The target was a bacterial DUF4276 family protein.

Target sequence: MPHGNPENYRIVVLVDRDDEDCLELKETLERDAWSVGLPTRTRPRGAHFTVINRIVIEELEAWYFGDWEAVRAAYSGVPAAIPQRAAYRDPDAINGGTWEAFERILQKRGYFETGLRKIEAARAIAPHMDPTRNSSHSFQVFREALAELVGQGT

Starting minibinder: VKIIPNDPGFIVAKVQVEKPDKELRFYLIVKSKKLEKLEDKAKKNKKKDKKKVKEEIKEHKEKMQKMAEVVSVWLKKIYEEEEKKQ

Structure prediction before any mutation:
């Protein structure tokens, strides 16, 4: 299918690394976008771009830790002080698996006793999230890229 | 937000901003090489391991859907914030 007019749409590509070299994977994504006439944030046409390519390293649960108020709005039984604890103070540096830590905290308060239901949790938390208050650095880098993509006008 | 069925290894979400006549449409493409490998493996296995591989595929798809849903909410909120700056 031919691509439409890039002025009316934007594309965000999120790719897991799956043990590939991040630089080589990123270069492949960038080349693919340019080969079909879609300038990227990294390789724009003048000041214009239509595509963001982002390699993700399973950071979504860190972004929940970065907005604990949203988590508590959905699951009011979890402790308010989680983000102040040393183990969770930096959402991007949680040892032992961020997903597993999130599951344990919820299970300790009686949620998801048979295992975390990922889509259910995402749907419950996402409406309460406020991108401007998220304390995760990796989230704020992503948010700034998205704001730049949106802010290019029409 | 709508999740559009597509080829293995991809989830495509169309994120439509409900405001104005200058509609800006976002296509959020979530690609996973691990999911692609798992789906290829499932086509080759017809034995005991098939159930385990199917469970892994389901788990991975749920993770990708979760990402697409959350990012879609963030895109809408960021778009609304940028509109307020005018």
């Amino acid at each position: 299918m031919p691509h439409g007019n890039p002025e009316n749409y934007r594309i965000v590509v999120l790719v897991d690394r799956d043990d590939e070299d991040c630089l080589e994977l990123k270069e492949t994504l960038e080349r693919d976008a340019w080969s079909v006439g879609l300038p990227t944030r990294t390789r724009p046409r003048g000041a214009h771009f239509t595509v963001i390519n982002r390699i993700v390293i399973e950071e979504l649960e860190a972004w929940y830790f970065g907005d604990w108020e949203a988590v508590r709005a959905a699951y009011s039984g979890v402790p308010a002080a989680i983000p102040q604890r040393a183990a969770y103070r930096d959402p991007d540096a949680i040892n032992g698996g961020t997903w597993e830590a999130f599951e344990r905290i919820l299970q300790k308060r009686g949620y998801f006793e048979t295992g975390l239901r990922k889509i259910e949790a995402a749907r419950a938390i996402a409406p309460h999230m406020d991108p401007t208050r998220n304390s995760s650095h990796s989230f704020q880098v992503f948010r700034e890229a998205l704001a730049e993509l949106v802010g290019q006008g029409t | 937000v709508k999740i559009i069925p597509n080829d293995p290894g991809f989830i495509v979400a169309k994120v439509q901003v409900e405001k104005p006549d200058k509609e800006l449409r976002f296509y959020l493409i979530v690609k996973s090489k691990k999911l692609e490998k798992l789906e290829d493996k499932a086509k080759k296995n017809k034995k005991k391991d098939k159930k385990k591989v199917k469970e892994e595929i389901k788990e991975h798809k749920e993770k990708m859907q979760k990402m697409a849903e959350v990012v879609s909410v963030w895109l809408k909120k960021i778009y609304e914030e940028e509109e307020k700056k005018q």

All structures and binding outcomes here came from computation, not from measurement.

## Mutant 1

The binder changes Lys37Ala and Ile78Lys were predicted to be damaging. In the first helix, Ala37 gave up a salt bridge to target Asp18. In the second, Ile78 had rested against target Pro131, Arg143, Leu146 and Ala147, whereas lysine reached only Ala147 and Val150. A charge probably suited this largely nonpolar patch poorly, although either loss could have mattered.

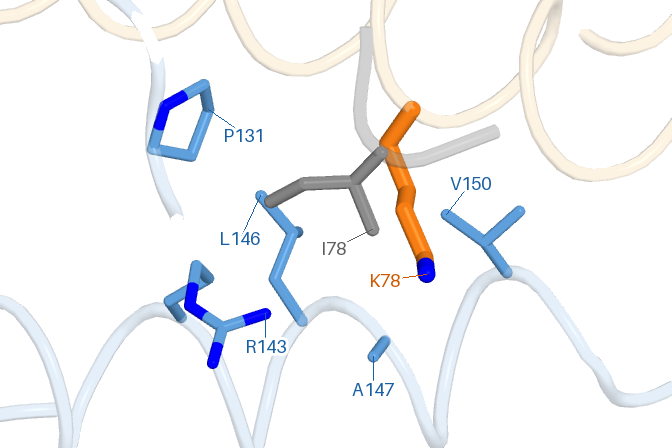
Ile78Lys near target Pro131, Leu146 and Ala147, with the old side chain gray, the new one orange and target residues blue. Only one of the repeated predictions is pictured each time, with dashes for its possible hydrogen bonds; the description keeps to bonds found in a majority of the models.

## Mutant 2

Pairing Leu28His with Lys63Glu was predicted to be damaging. Leu28, on the binder's second strand, had packed against target Val12 and Leu14; the more polar histidine kept only Val12. In the second helix, Glu63 gained a salt bridge to target Lys118 but lay near the like-charged Glu61. Poorer packing and repulsion were both plausible costs.

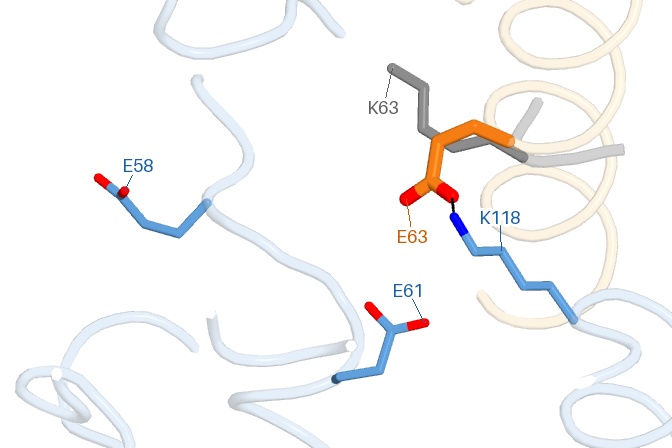
Lys63Glu beside target Glu58, Glu61 and Lys118.

## Mutant 3

Leu24Phe with Leu75His was predicted to be damaging. In the binder loop before the second strand, phenylalanine retained target Arg10 but traded Asn8 for Gly153. On the second helix, histidine still touched target Leu146, placing a polar ring against a hydrocarbon side chain. That mismatch may have outweighed the packing gained elsewhere, but the changes were not separated.

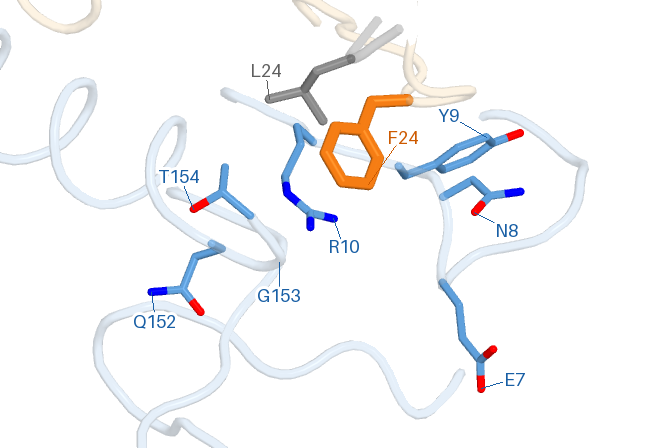
Leu24Phe among target Asn8, Arg10 and Gly153.

## Mutant 4

Leu28Met and Met67Leu were predicted to be tolerated, leaving the starting design as the current lead. Met28 held target Leu14 but lost Val12, while Leu67, on the second helix, kept target Leu14 and Val56 and added Leu60. Both side chains remained hydrophobic, which probably mattered more than their exact shapes.

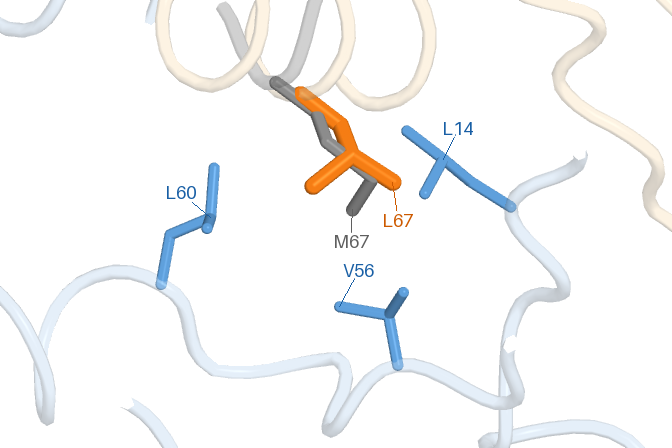
Met67Leu with target Leu14, Val56 and Leu60.

## Mutant 5

The combination of Leu28Lys and Glu82Leu was predicted to be severely damaging. The binder could no longer be placed reliably, so no new contacts could be read. Leu28 had covered target Val12 and Leu14, and Glu82, late in the second helix, had touched target Val150. Burying a charge at 28 seemed the likelier cause, consistent with the histidine and methionine mutants.

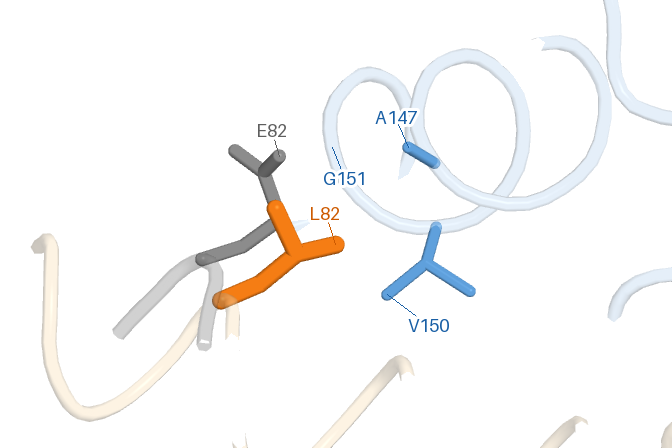
Glu82Leu near target Ala147, Val150 and Gly151.

## Mutant 6

Glu59Thr and Lys63Glu, both in the binder's second helix, were predicted to be tolerated. Neither position touched the target consistently before or after. Since Glu63 carried no evident cost here, His28 became the stronger suspect in mutant 2, although Glu63 had made different contacts there.

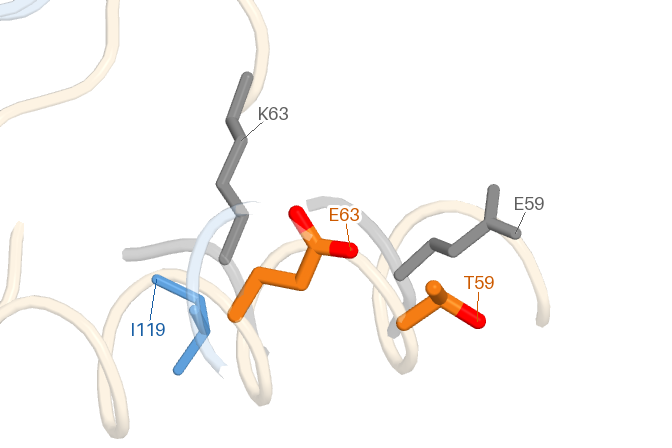
Lys63Glu and Glu59Thr with target Ile119, the old binder superimposed on the new pose.

## Mutant 7

Also in the second helix, Glu69His with Ile78Leu was predicted to be tolerated. His69 exchanged a salt bridge to target Arg123 for packing against Ile119. Leu78 kept target Pro131, Arg143 and Leu146, lost Ala147 and reached Phe139 and Phe142. Unlike lysine, leucine preserved the oily character that this patch appeared to favor.

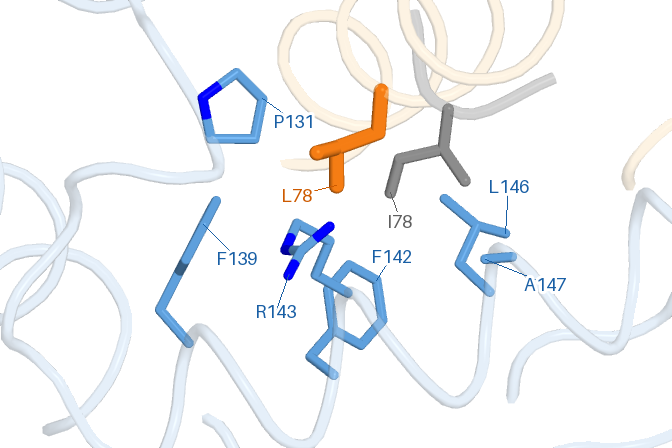
Ile78Leu among target Pro131, Phe139, Phe142 and Leu146.

## Mutant 8

Lys33Tyr and Glu62Met were predicted to be tolerated together. In the binder's first helix, Lys33 had formed a salt bridge with target Glu20; tyrosine instead lay against Val15 and Leu25. In the second helix, Met62 lost the glutamate's contact with target Ile119. The new packing may have offset these losses.

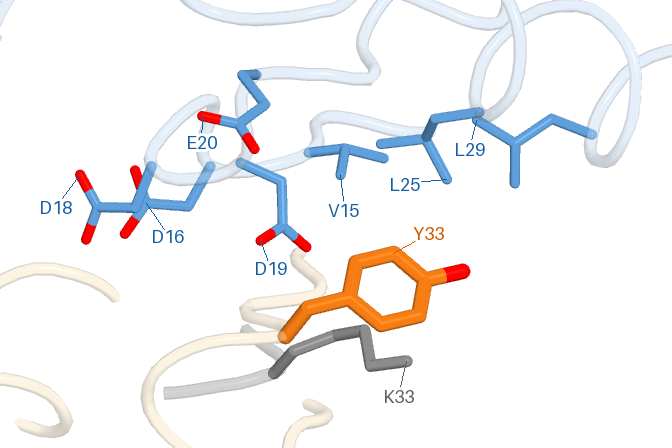
Lys33Tyr near target Val15, Glu20 and Leu25.

## Mutant 9

Lys22Ser with Arg25Asn was predicted to be tolerated. Binder loop position 22 had no lasting target contact in either form. Strand residue 25 kept its hydrogen bonds to target Asn8 and Arg10. These joined backbone to backbone, which probably explained why the side chain could vary.

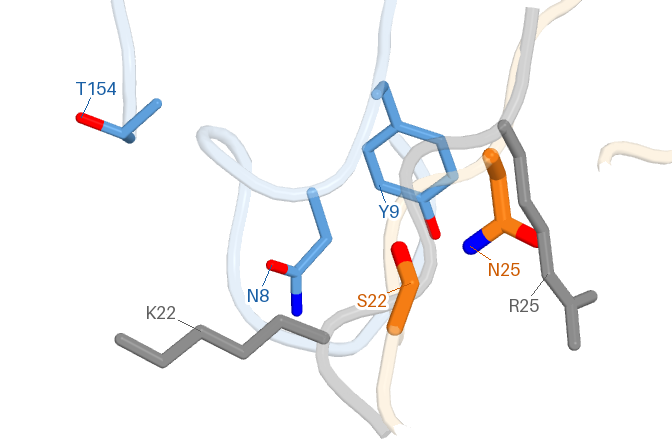
Arg25Asn and Lys22Ser with target Asn8, Tyr9 and Thr154.

## Mutant 10

Leu24Met and His60Lys were predicted to be advantageous, and this mutant became the current lead. Met24 preserved the loop's packing against target Asn8 and Arg10. In the second helix, His60 had hydrogen-bonded to target Asp16; the longer, positively charged lysine formed salt bridges with both Asp16 and Asp18. Binder Ser32 also gained a hydrogen bond to Asp18. Better pairing with this acidic loop region was a plausible explanation, though Met24 may have contributed.

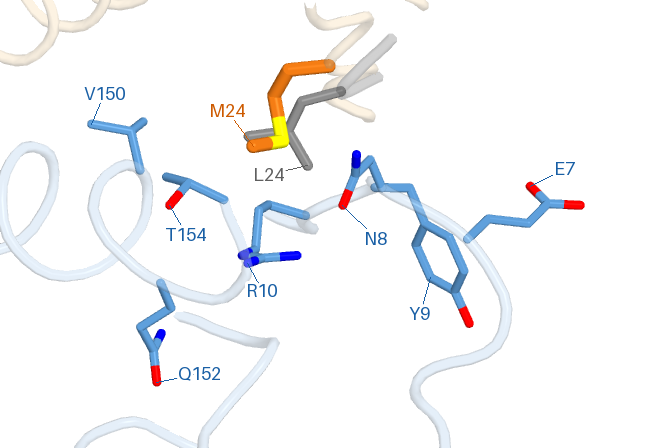
Leu24Met beside target Asn8, Tyr9 and Arg10.

## Mutant 11

Adding Phe26Tyr and Trp74Leu was predicted to be advantageous, and both were carried into the current lead. On the binder strand, Tyr26 touched target Arg10 and Val150, as phenylalanine had. On the second helix, Leu74 retained target Trp63, Met129 and Phe139 but lost Leu60. A smaller hydrophobe may have settled more easily into this pocket, but the contacts did not clearly explain the gain or assign it to either change.

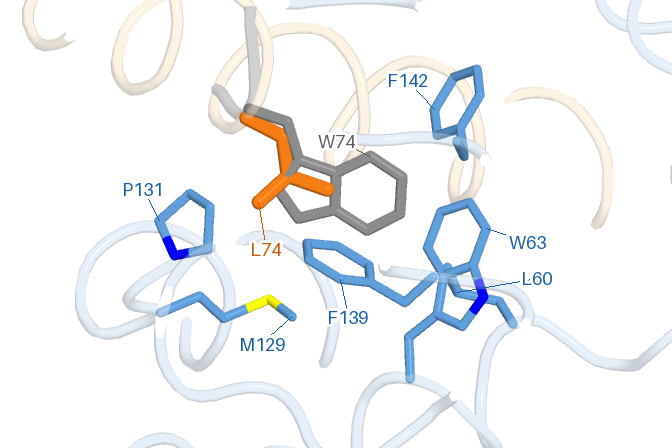
Trp74Leu among target Leu60, Trp63, Met129 and Phe139.

## Mutant 12

Gln65Met and Lys66Gln, neighbors on the binder's second helix, were predicted to be tolerated but were not adopted. Position 65 still touched target Ile119. Gln66 maintained packing against target Leu60 and Lys118 and replaced a salt bridge to Glu61 with a hydrogen bond. A neutral polar partner apparently sufficed.

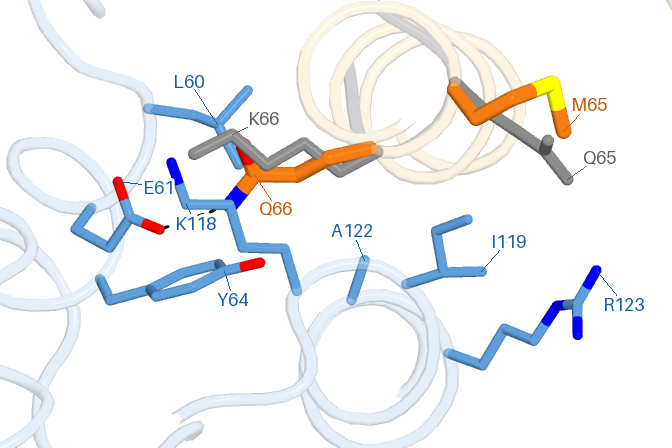
Lys66Gln and Gln65Met near target Leu60, Glu61, Lys118 and Ile119.

## Mutant 13

Arg25Thr with Lys33Arg was predicted to be tolerated, and the current lead stood. Thr25 lost packing against target Tyr9 but preserved the backbone bonds to Asn8 and Arg10. Arg33 formed a salt bridge with target Glu20, which the lead's lysine only grazed. That extra pairing brought no evident net benefit.

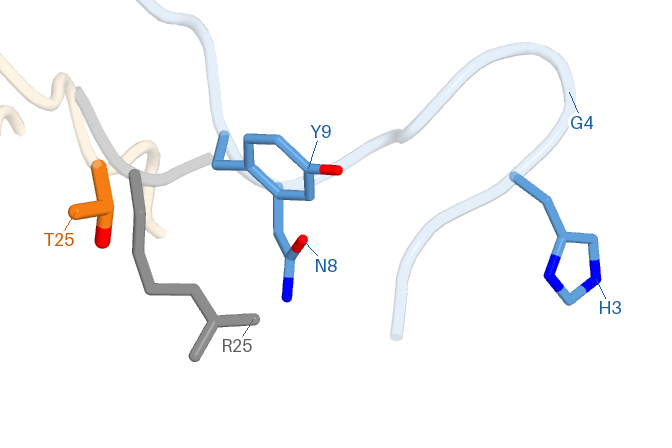
Arg25Thr near target Asn8 and Tyr9.

## Mutant 14

Combining Arg25Thr and Lys66Gln was likewise predicted to be tolerated. Thr25 again kept its backbone pairing without touching target Tyr9, and Gln66 again hydrogen-bonded to target Glu61 in place of the salt bridge. The repetition suggested that neither positive charge was essential.

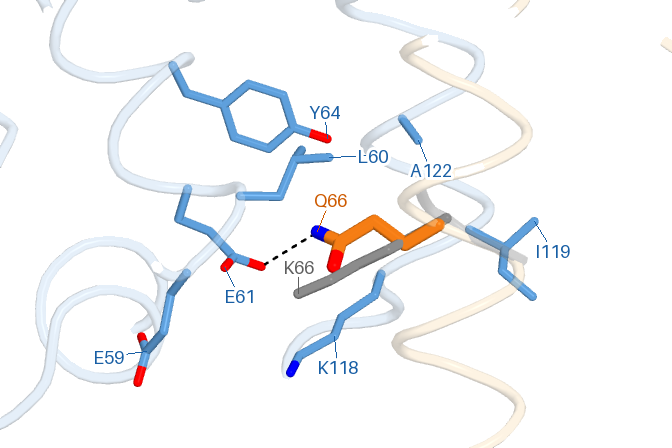
Lys66Gln with target Leu60, Glu61 and Lys118.

## Mutant 15

Lys22Asn and Glu62Ile were predicted to be tolerated. Binder loop residue 22 still had no steady partner. Ile62 kept target Ile119 and added Lys118, while binder Lys66 came close to that same positive side chain. Repulsion may have cancelled the added packing, or position 62 may simply have mattered little.

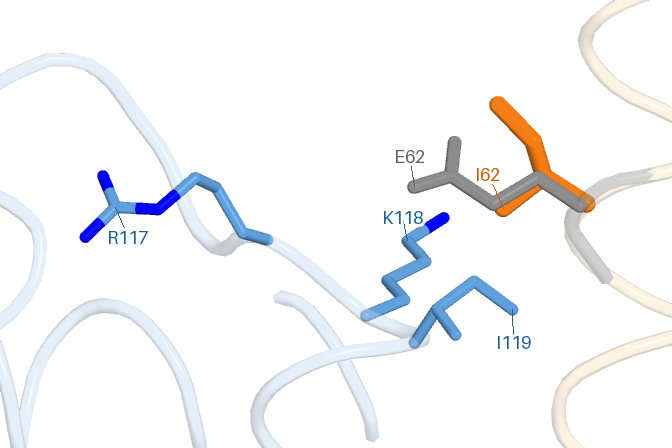
Glu62Ile beside target Arg117, Lys118 and Ile119.

## Mutant 16

Tyr26Phe with Leu74Arg was predicted to be severely damaging. Phe26 kept the strand's contacts with target Arg10 and Val150, but Arg74 retained only Trp63, losing Met129 and Phe139. Because phenylalanine had served at 26 in earlier leads, arginine was the likelier cause: a pocket that accepted tryptophan and leucine offered little to stabilize a charge.

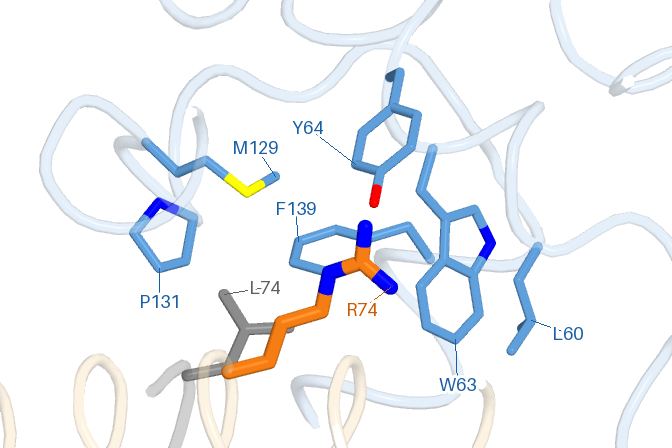
Leu74Arg among target Trp63, Met129 and Phe139.

## What the predictions favored

Mutant 11 was the best design overall. It carried Leu24Met, Phe26Tyr, His60Lys and Trp74Leu, and was predicted to bind far better than the starting design.

Final sequence: VKIIPNDPGFIVAKVQVEKPDKEMRYYLIVKSKKLEKLEDKAKKNKKKDKKKVKEEIKEKKEKMQKMAEVVSVLLKKIYEEEEKKQ

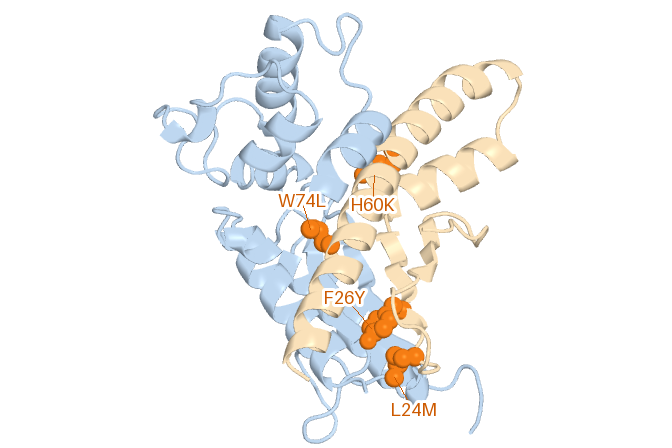
The final complex, with the target pale blue, the binder pale orange and side chains that differ from the start as orange spheres.

The models favored a binder strand whose residues 25, 27, 29 and 31 paired through their backbone with the target from Asn8 to Asp16. Beside it, the second helix laid hydrophobic residues 67, 70, 71, 74 and 78 across the target's nonpolar surface.

The preferred side chains were leucine or methionine at binder positions 28 and 67, leucine at 74, and isoleucine or leucine at 78. Lysine at 60, facing target Asp16 and Asp18, was favored together with methionine at 24, and tyrosine at 26 accompanied Leu74. Positions 22, 25, 33, 62, 65 and 66 accepted varied replacements.

The predictions argued against charges at 28, 74 and 78, against histidine at 28, and against pairing Phe24 with His75. Since every mutant combined two changes, these preferences for individual residues remained inferences.